Minibinder design against a helix-turn-helix domain protein

Target, a helix-turn-helix domain protein: MTVNEKLKKIVEEKGLKQSYLCEHTGMTADAISRILNSNRKVTAEEFLGICQVLDVDPRQFFKQSA

Starting minibinder: SSEEEFSKAFHGLKDSLEEYIKRLLRKYRRKMRKEGASKKDIRKFRKLKRALRYAKLDARAYKKGEIDKAMDYFFKALDLVMEVLDD

Predicted structure:
Amino acid sequence: MTVNEKLKKIVEEKGLKQSYLCEHTGMTADAISRILNSNRKVTAEEFLGICQVLDVDPRQFFKQSA
Amino acid sequence: SSEEEFSKAFHGLKDSLEEYIKRLLRKYRRKMRKEGASKKDIRKFRKLKRALRYAKLDARAYKKGEIDKAMDYFFKALDLVMEVLDD
């Protein structure tokens, strides 16, 4: 799974709305939607900001196992 | 494969990480000049300078096709940025 796909999975697992991400990251709804639907690559700043809101360690996206 | 998927995400993230580090360095440099350099701000700035060095090493390794080295440097840079953001 790509980083974008893993982010979408975590958002769905936590039951968070995209509007919640927009509010707490300060990103636009369009940017969040395009990232979560894999329409463009996430930038490092966006990735770290989203991870902070999701309360997940960014390193987990690069682990090989389950 | 997961390595190919990682390589795609890595390519986009590595370039944007270097630019993000540069912006953070400018932010803290301005803050310290305007408001005086706190011990905490100095610590963050030094970590960001080290992170920038790793980001540049990442770019060089990637250009040479040394993907394993590039990934190692990327994680070292990422770790330092996360420490600054969490501090």

All structures and effects on binding described here were predicted by computer, and none was measured.

Round 1 introduced p.Leu78Ile/p.Met82Leu into the binder's third helix, with essentially no predicted effect on binding. Ile78 rested against target Leu48 as the leucine had, and Leu82 kept the methionine's contacts with target Leu48 and Pro58. Exchanging these similar hydrophobic side chains apparently preserved the packing. The starting design remained the parent, the best design so far and the basis for the next round.

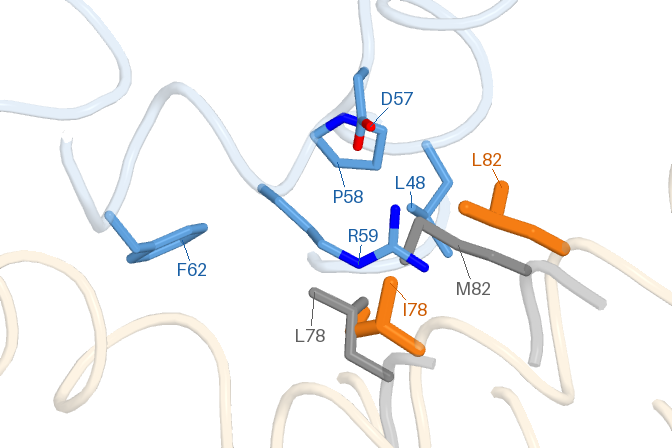
Binder mutations p.Leu78Ile/p.Met82Leu near target Leu48, Pro58 and Arg59, with old side chains in gray, new ones in orange and target residues in blue. Each close-up shows one of several predicted models, with close polar atoms joined by dashes; some don't hold up in repeat predictions, and the text doesn't count them.

In round 2, p.Gly12Ala in the first helix was predicted to improve binding. The glycine had grazed target Lys41, whereas the alanine lightly touched target Val3 and Val42. Elsewhere, binder Glu5 gained a salt bridge to target Lys6 and binder Phe6 reached target Lys63, while binder Leu13 lost target Val42. Alanine favors helix formation more than glycine does, which may have mattered more than its faint contacts. This variant became the parent.

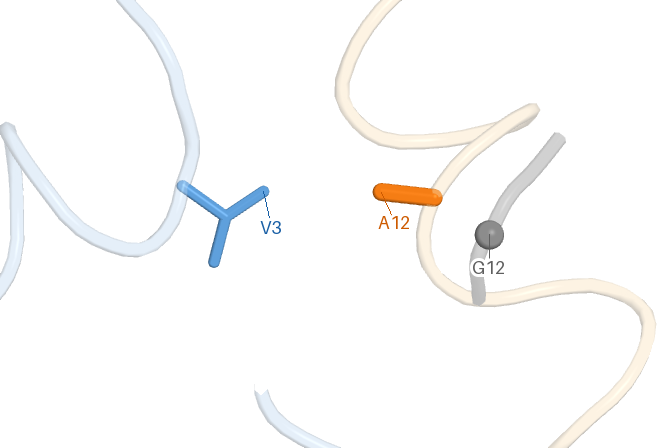
Binder p.Gly12Ala beside target Val3, with the old binder superimposed on the new pose.

Round 3 combined p.Ser2Ala/p.Leu13Val/p.Asp79Val, and the predicted effect was negative. Ala2, in the binder's N-terminal loop, lost the serine's contact with target Ser65. Val13 retained target Ala44 and Phe47 and gained packing and a backbone hydrogen bond with Val42, but no longer reached Phe62. In the third helix, Val79 lay against target Arg59 without the charge for the aspartate's salt bridge. Any of these losses could have contributed, and the parent was kept.

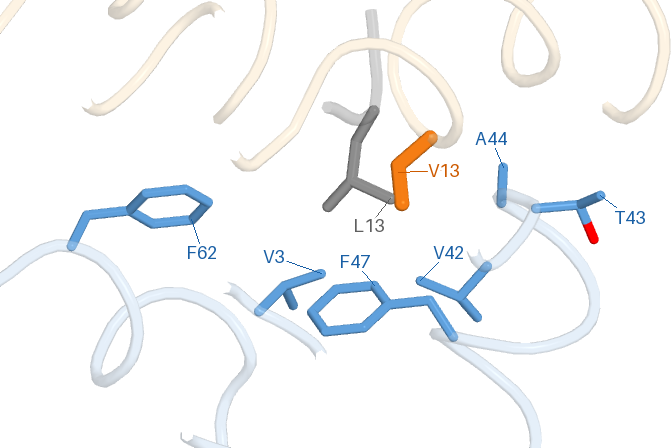
Binder p.Leu13Val among target Val42, Ala44, Phe47 and Phe62.

The mutation in round 4, p.Ser2Thr, was predicted to be severely damaging. Ser2 had packed against target Ser65, and the threonine lay against target Gln64 instead. Such a small shift did not explain so large an effect. The mutation was discarded.

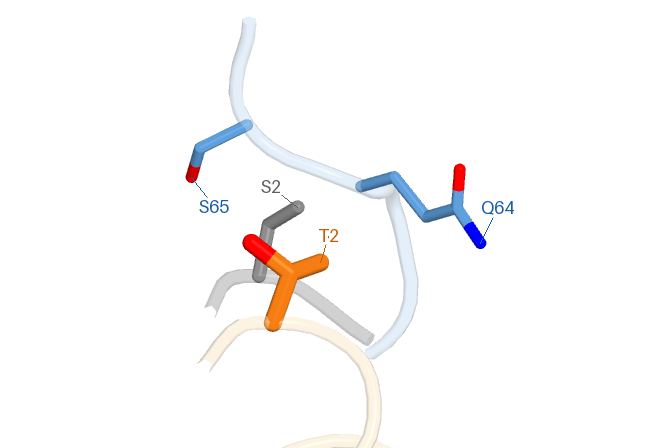
Binder p.Ser2Thr next to target Gln64 and Ser65.

Round 5 tested p.Ser2Gln, which was predicted to be tolerated, with no real gain or loss. The glutamine also gave up target Ser65 and only brushed Gln64. Neither losing Ser65 nor adding bulk was therefore enough to account for the threonine result. The parent stayed the same.

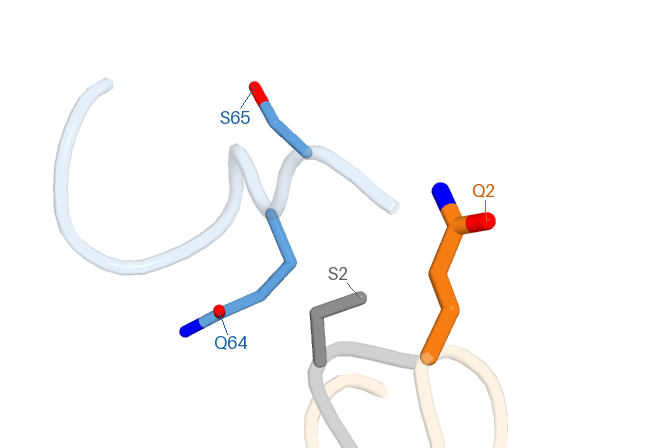
Binder p.Ser2Gln next to target Gln64 and Ser65.

For p.Tyr20Leu in round 6, the predicted effect was strongly negative. Tyr20, in the first helix, had covered target Glu45 and Leu48, and with leucine there the binder could not be placed reliably. The broad ring and polar tip of tyrosine probably suited this partly charged, partly hydrophobic surface better than a shorter aliphatic group. Tyr20 was retained.

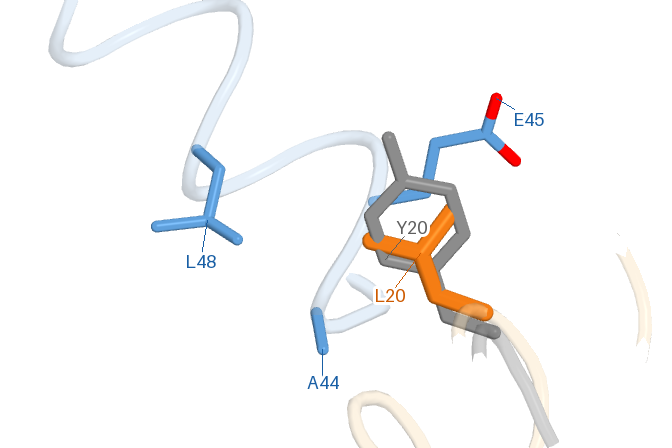
Binder p.Tyr20Leu near target Ala44, Glu45 and Leu48, with the variant superimposed on the parent's pose.

Round 7 brought p.Ala9Pro/p.Ser16Asp/p.Met82Pro, a set predicted to impair binding greatly. No dependable arrangement of the complex emerged. In the parent, Ala9 had touched target Phe62, Ser16 had packed against target Thr43 and hydrogen-bonded to the backbone of Ala44, and Met82 had contacted target Pro58 and Arg59. Prolines could have distorted both contacting helices, and aspartate put a charge into a close polar contact. Their effects could not be separated, and all were dropped.

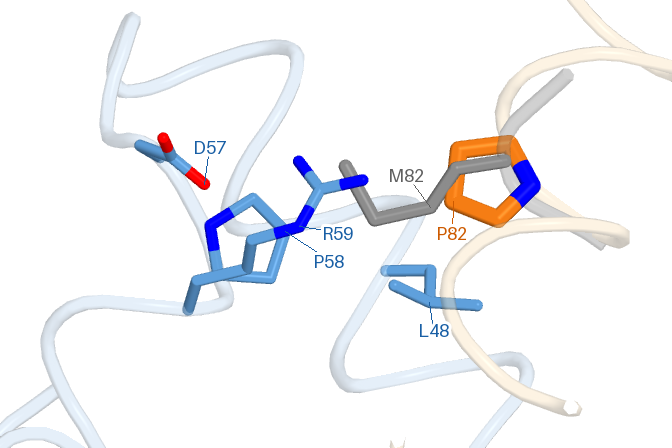
Binder p.Met82Pro near target Leu48, Pro58 and Arg59, with the variant superimposed on the parent's pose.

In round 8, the pair p.Phe6Val/p.Asp72Lys was predicted to be advantageous. In the first helix, Phe6 had contacted target Phe62 and Lys63, and the smaller valine kept only Phe62. Position 72, in the third helix, had no lasting contact with the target as either aspartate or lysine. The contacts left the gain unexplained, although they suggested that position 6 did not need an aromatic ring. Both mutations entered the parent.

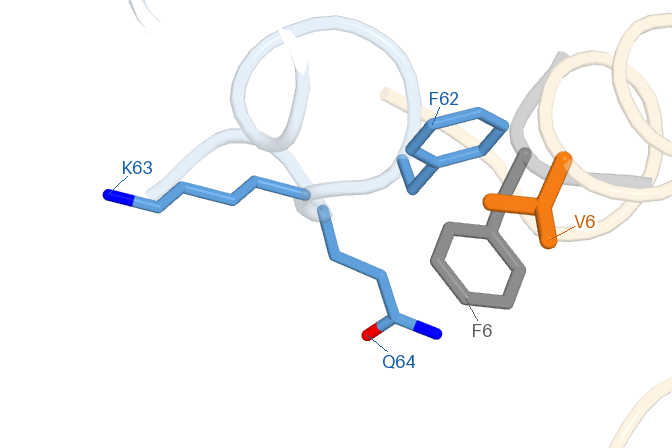
Binder p.Phe6Val beside target Phe62, Lys63 and Gln64.

Round 9 made p.Leu85Pro near the end of the third helix and was predicted to impair binding. Leu85 had packed against target Leu48, whereas the proline made no steady contact. Losing this hydrophobic pairing, perhaps along with some fraying of the helix end, was a plausible cause. The leucine stayed.

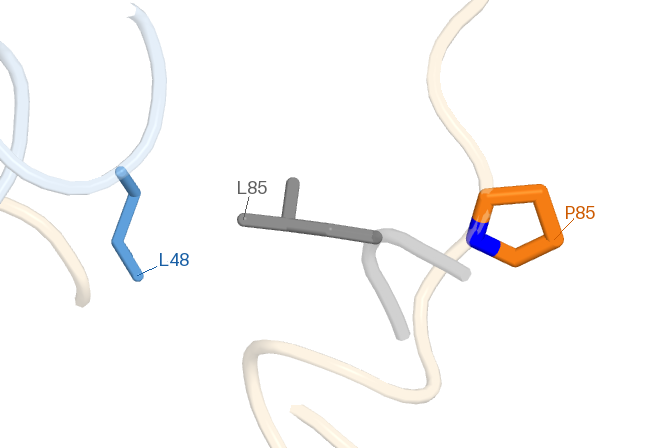
Binder p.Leu85Pro beside target Leu48.

With p.Val81Tyr in round 10, the predicted effect was sharply negative. Val81, also in the third helix, had only skimmed target Leu48. The tyrosine packed against target Phe62 and hydrogen-bonded to its backbone, but the binder now sat in a different orientation. The large ring probably did not fit the original arrangement, so its new contacts came at the expense of the overall fit. It was not carried forward.

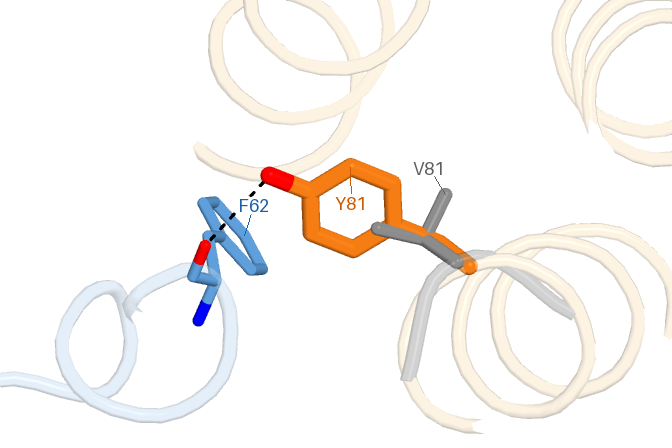
Binder p.Val81Tyr near target Phe62, with the old binder superimposed on the new pose.

Round 11 applied p.Met82Leu alone, and the predicted effect was positive. Leucine contacted the same target residues as methionine, Pro58 and Arg59. Being less flexible, it may have settled more readily against the proline ring and the arginine's aliphatic stem. The same mutation had been part of a neutral pair in round 1, so either p.Leu78Ile had masked its benefit or the intervening changes to the parent mattered. Leu82 was adopted.

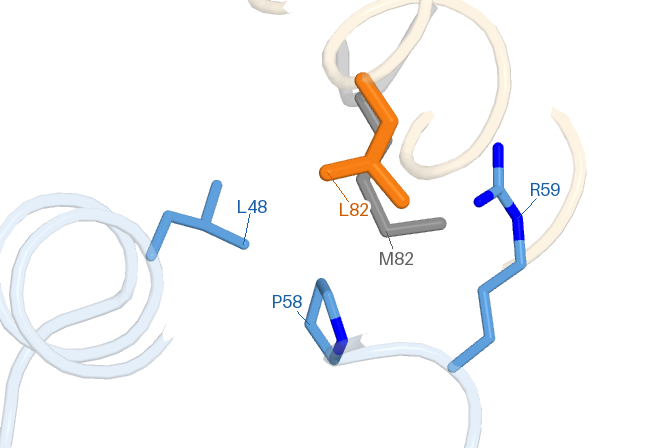
Binder p.Met82Leu against target Leu48, Pro58 and Arg59.

The mutations of round 12, p.Glu3Lys/p.Ala12Arg/p.Leu85Val, were together predicted to be highly damaging. The modelled complex became too uncertain to assign contacts. Previously, Glu3 in the first helix had grazed target Gln64, Ala12 had lain close to target Val3 and Val42, and Leu85 had packed against target Leu48. Arginine may have been crowded at position 12 or repelled by target Arg40 and Lys41, and valine may have fallen short of Leu48, but neither was tested alone. The parent was unchanged.

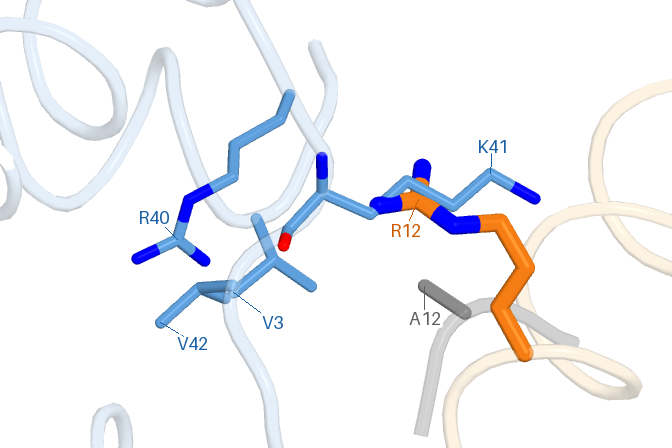
Binder p.Ala12Arg near target Val3, Arg40, Lys41 and Val42, with the variant superimposed on the parent's pose.

In round 13, p.Asp15Pro was predicted to impair binding severely. Asp15 had made no stable contact with the target, yet the variant had no well-defined binding position. Proline lacks the backbone NH needed for helical hydrogen bonding, so it probably disturbed the first helix between the contact residues Leu13 and Ser16. Asp15 was kept.

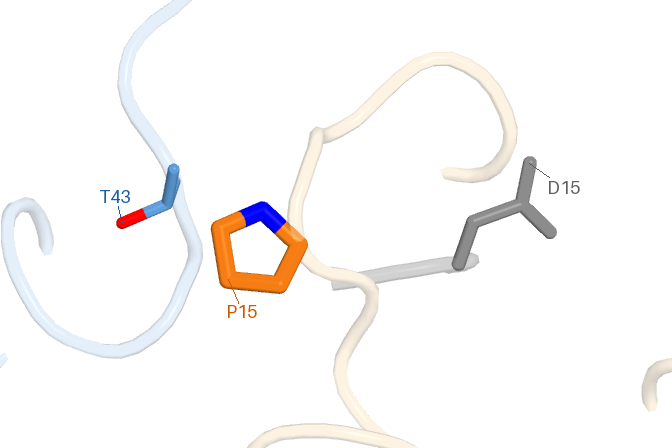
Binder p.Asp15Pro near target Thr43, with the variant superimposed on the parent's pose.

Round 14 tried p.Ser2Glu, which was predicted to be damaging. In this parent, Ser2 hydrogen-bonded to the backbone of target Ser65, and glutamate replaced that bond with packing against Gln64 and Ser65. Since the similarly sized glutamine had been neutral, the negative charge may have been unfavorable near the target's C-terminus, though that comparison involved an earlier parent. Serine remained in place.

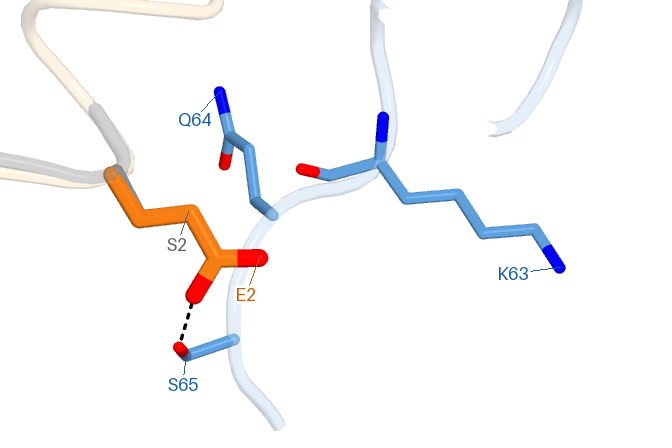
Binder p.Ser2Glu beside target Lys63, Gln64 and Ser65.

Round 15 introduced p.Lys14Arg/p.Asp58Leu/p.Phe75Asp, and the combination was predicted to improve binding. Position 14 in the first helix and position 58 in the second had no steady target contact before or after. In the third helix, Phe75 had packed against target Phe62, which the aspartate scarcely reached. Meanwhile binder Ala9 gained contact with target Phe61, binder Leu13 with target Thr43, and binder Ala12 formed a backbone hydrogen bond to target Lys41. The first helix seemed to have seated more closely, but no single mutation could be credited. All three passed into the parent.

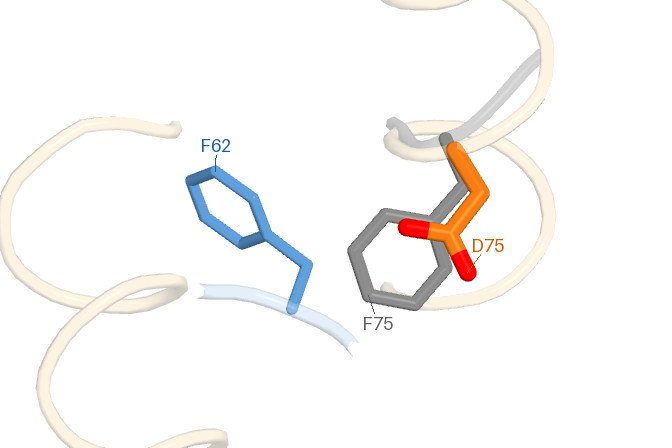
Binder p.Phe75Asp near target Phe62.

For round 16, the mutations were p.Ala12Ile/p.Ser16Gln, and their predicted effect was very negative. Ala12 had made the backbone hydrogen bond to target Lys41, while Ser16 had packed against target Thr43 and bonded to the backbone of Ala44. With both enlarged, no trustworthy binding arrangement was found. These positions lie one helical turn apart, and extra bulk at either could have held the helix away from the target's loop. Neither mutation was kept.

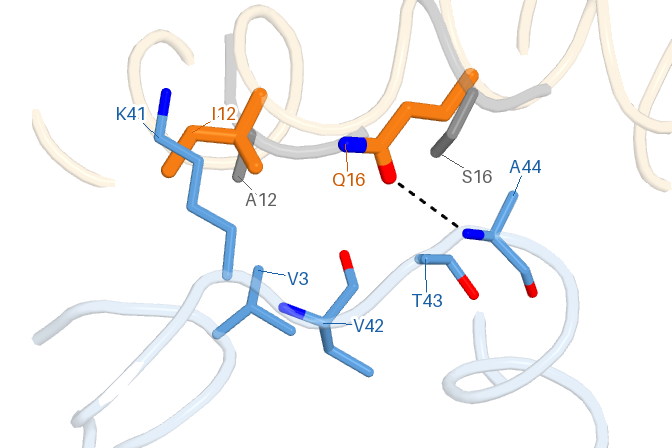
Binder p.Ala12Ile/p.Ser16Gln facing target Val3, Lys41, Val42, Thr43 and Ala44.

In round 17, p.Leu13Phe was predicted to impair binding. Phenylalanine kept the leucine's contacts with target Val42, Thr43, Ala44, Phe47 and Phe62 and added Val3. However, target Lys41 lost both its hydrogen bond to the backbone of binder Ala12 and its salt bridge with binder Asp15. The larger ring probably nudged this stretch of helix outward, and the parent retained Leu13.

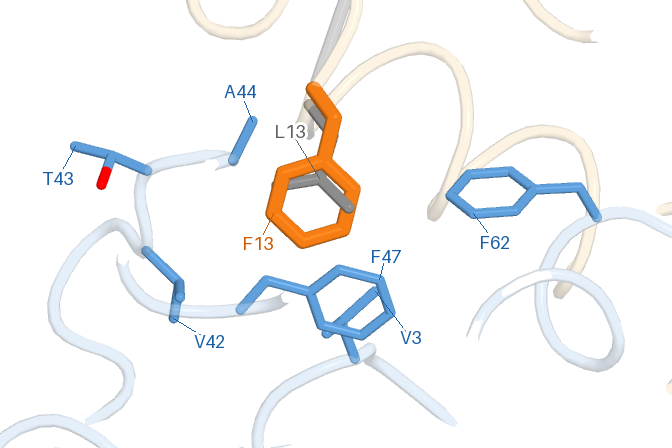
Binder p.Leu13Phe among target Val3, Val42, Thr43, Ala44, Phe47 and Phe62.

The best design overall came from round 15 and carried p.Phe6Val/p.Gly12Ala/p.Lys14Arg/p.Asp58Leu/p.Asp72Lys/p.Phe75Asp/p.Met82Leu. It was predicted to bind far better than the starting design, and its interface was modelled with confidence.

Final minibinder: SSEEEVSKAFHALRDSLEEYIKRLLRKYRRKMRKEGASKKDIRKFRKLKRALRYAKLLARAYKKGEIDKAMKYFDKALDLVLEVLDD

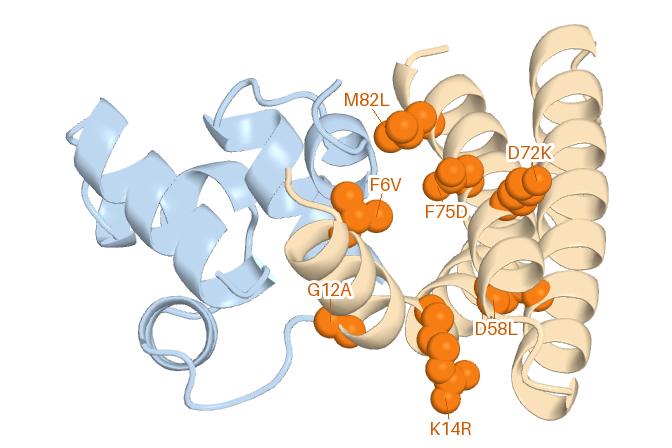
The final complex, with the target in pale blue, the binder in pale orange and side chains that differ from the start as orange spheres.

Overall, the predictions favored an unbroken first and third helix presenting moderately sized hydrophobic side chains. Binder Val6, Ala9, Leu13, Phe74 and Leu78 surrounded target Phe62, with Leu13 also spanning target Val42 to Ala44 and Phe47. Leucine was preferred at position 82, against target Pro58 and Arg59, and at position 85, near target Leu48. Position 20 favored tyrosine over leucine for covering target Glu45 and Leu48. Beside the target's Lys41 to Ala44 stretch, the best designs had small residues, Ala12 and Ser16, which hydrogen-bonded to the target.

Salt bridges edged the modelled interface, joining binder Glu5, Asp15, Arg23 and Asp79 to target Lys6, Lys41, Glu45 and Arg59 respectively, though their individual worth was not established. The predictions argued against proline in the contacting helices, aromatic rings at positions 13 and 81, and threonine or glutamate at position 2. Larger residues at positions 12 and 16 also looked unfavorable, but were tested only in combinations. Added contacts were no guarantee of a predicted gain when they disturbed how the helices sat on the target.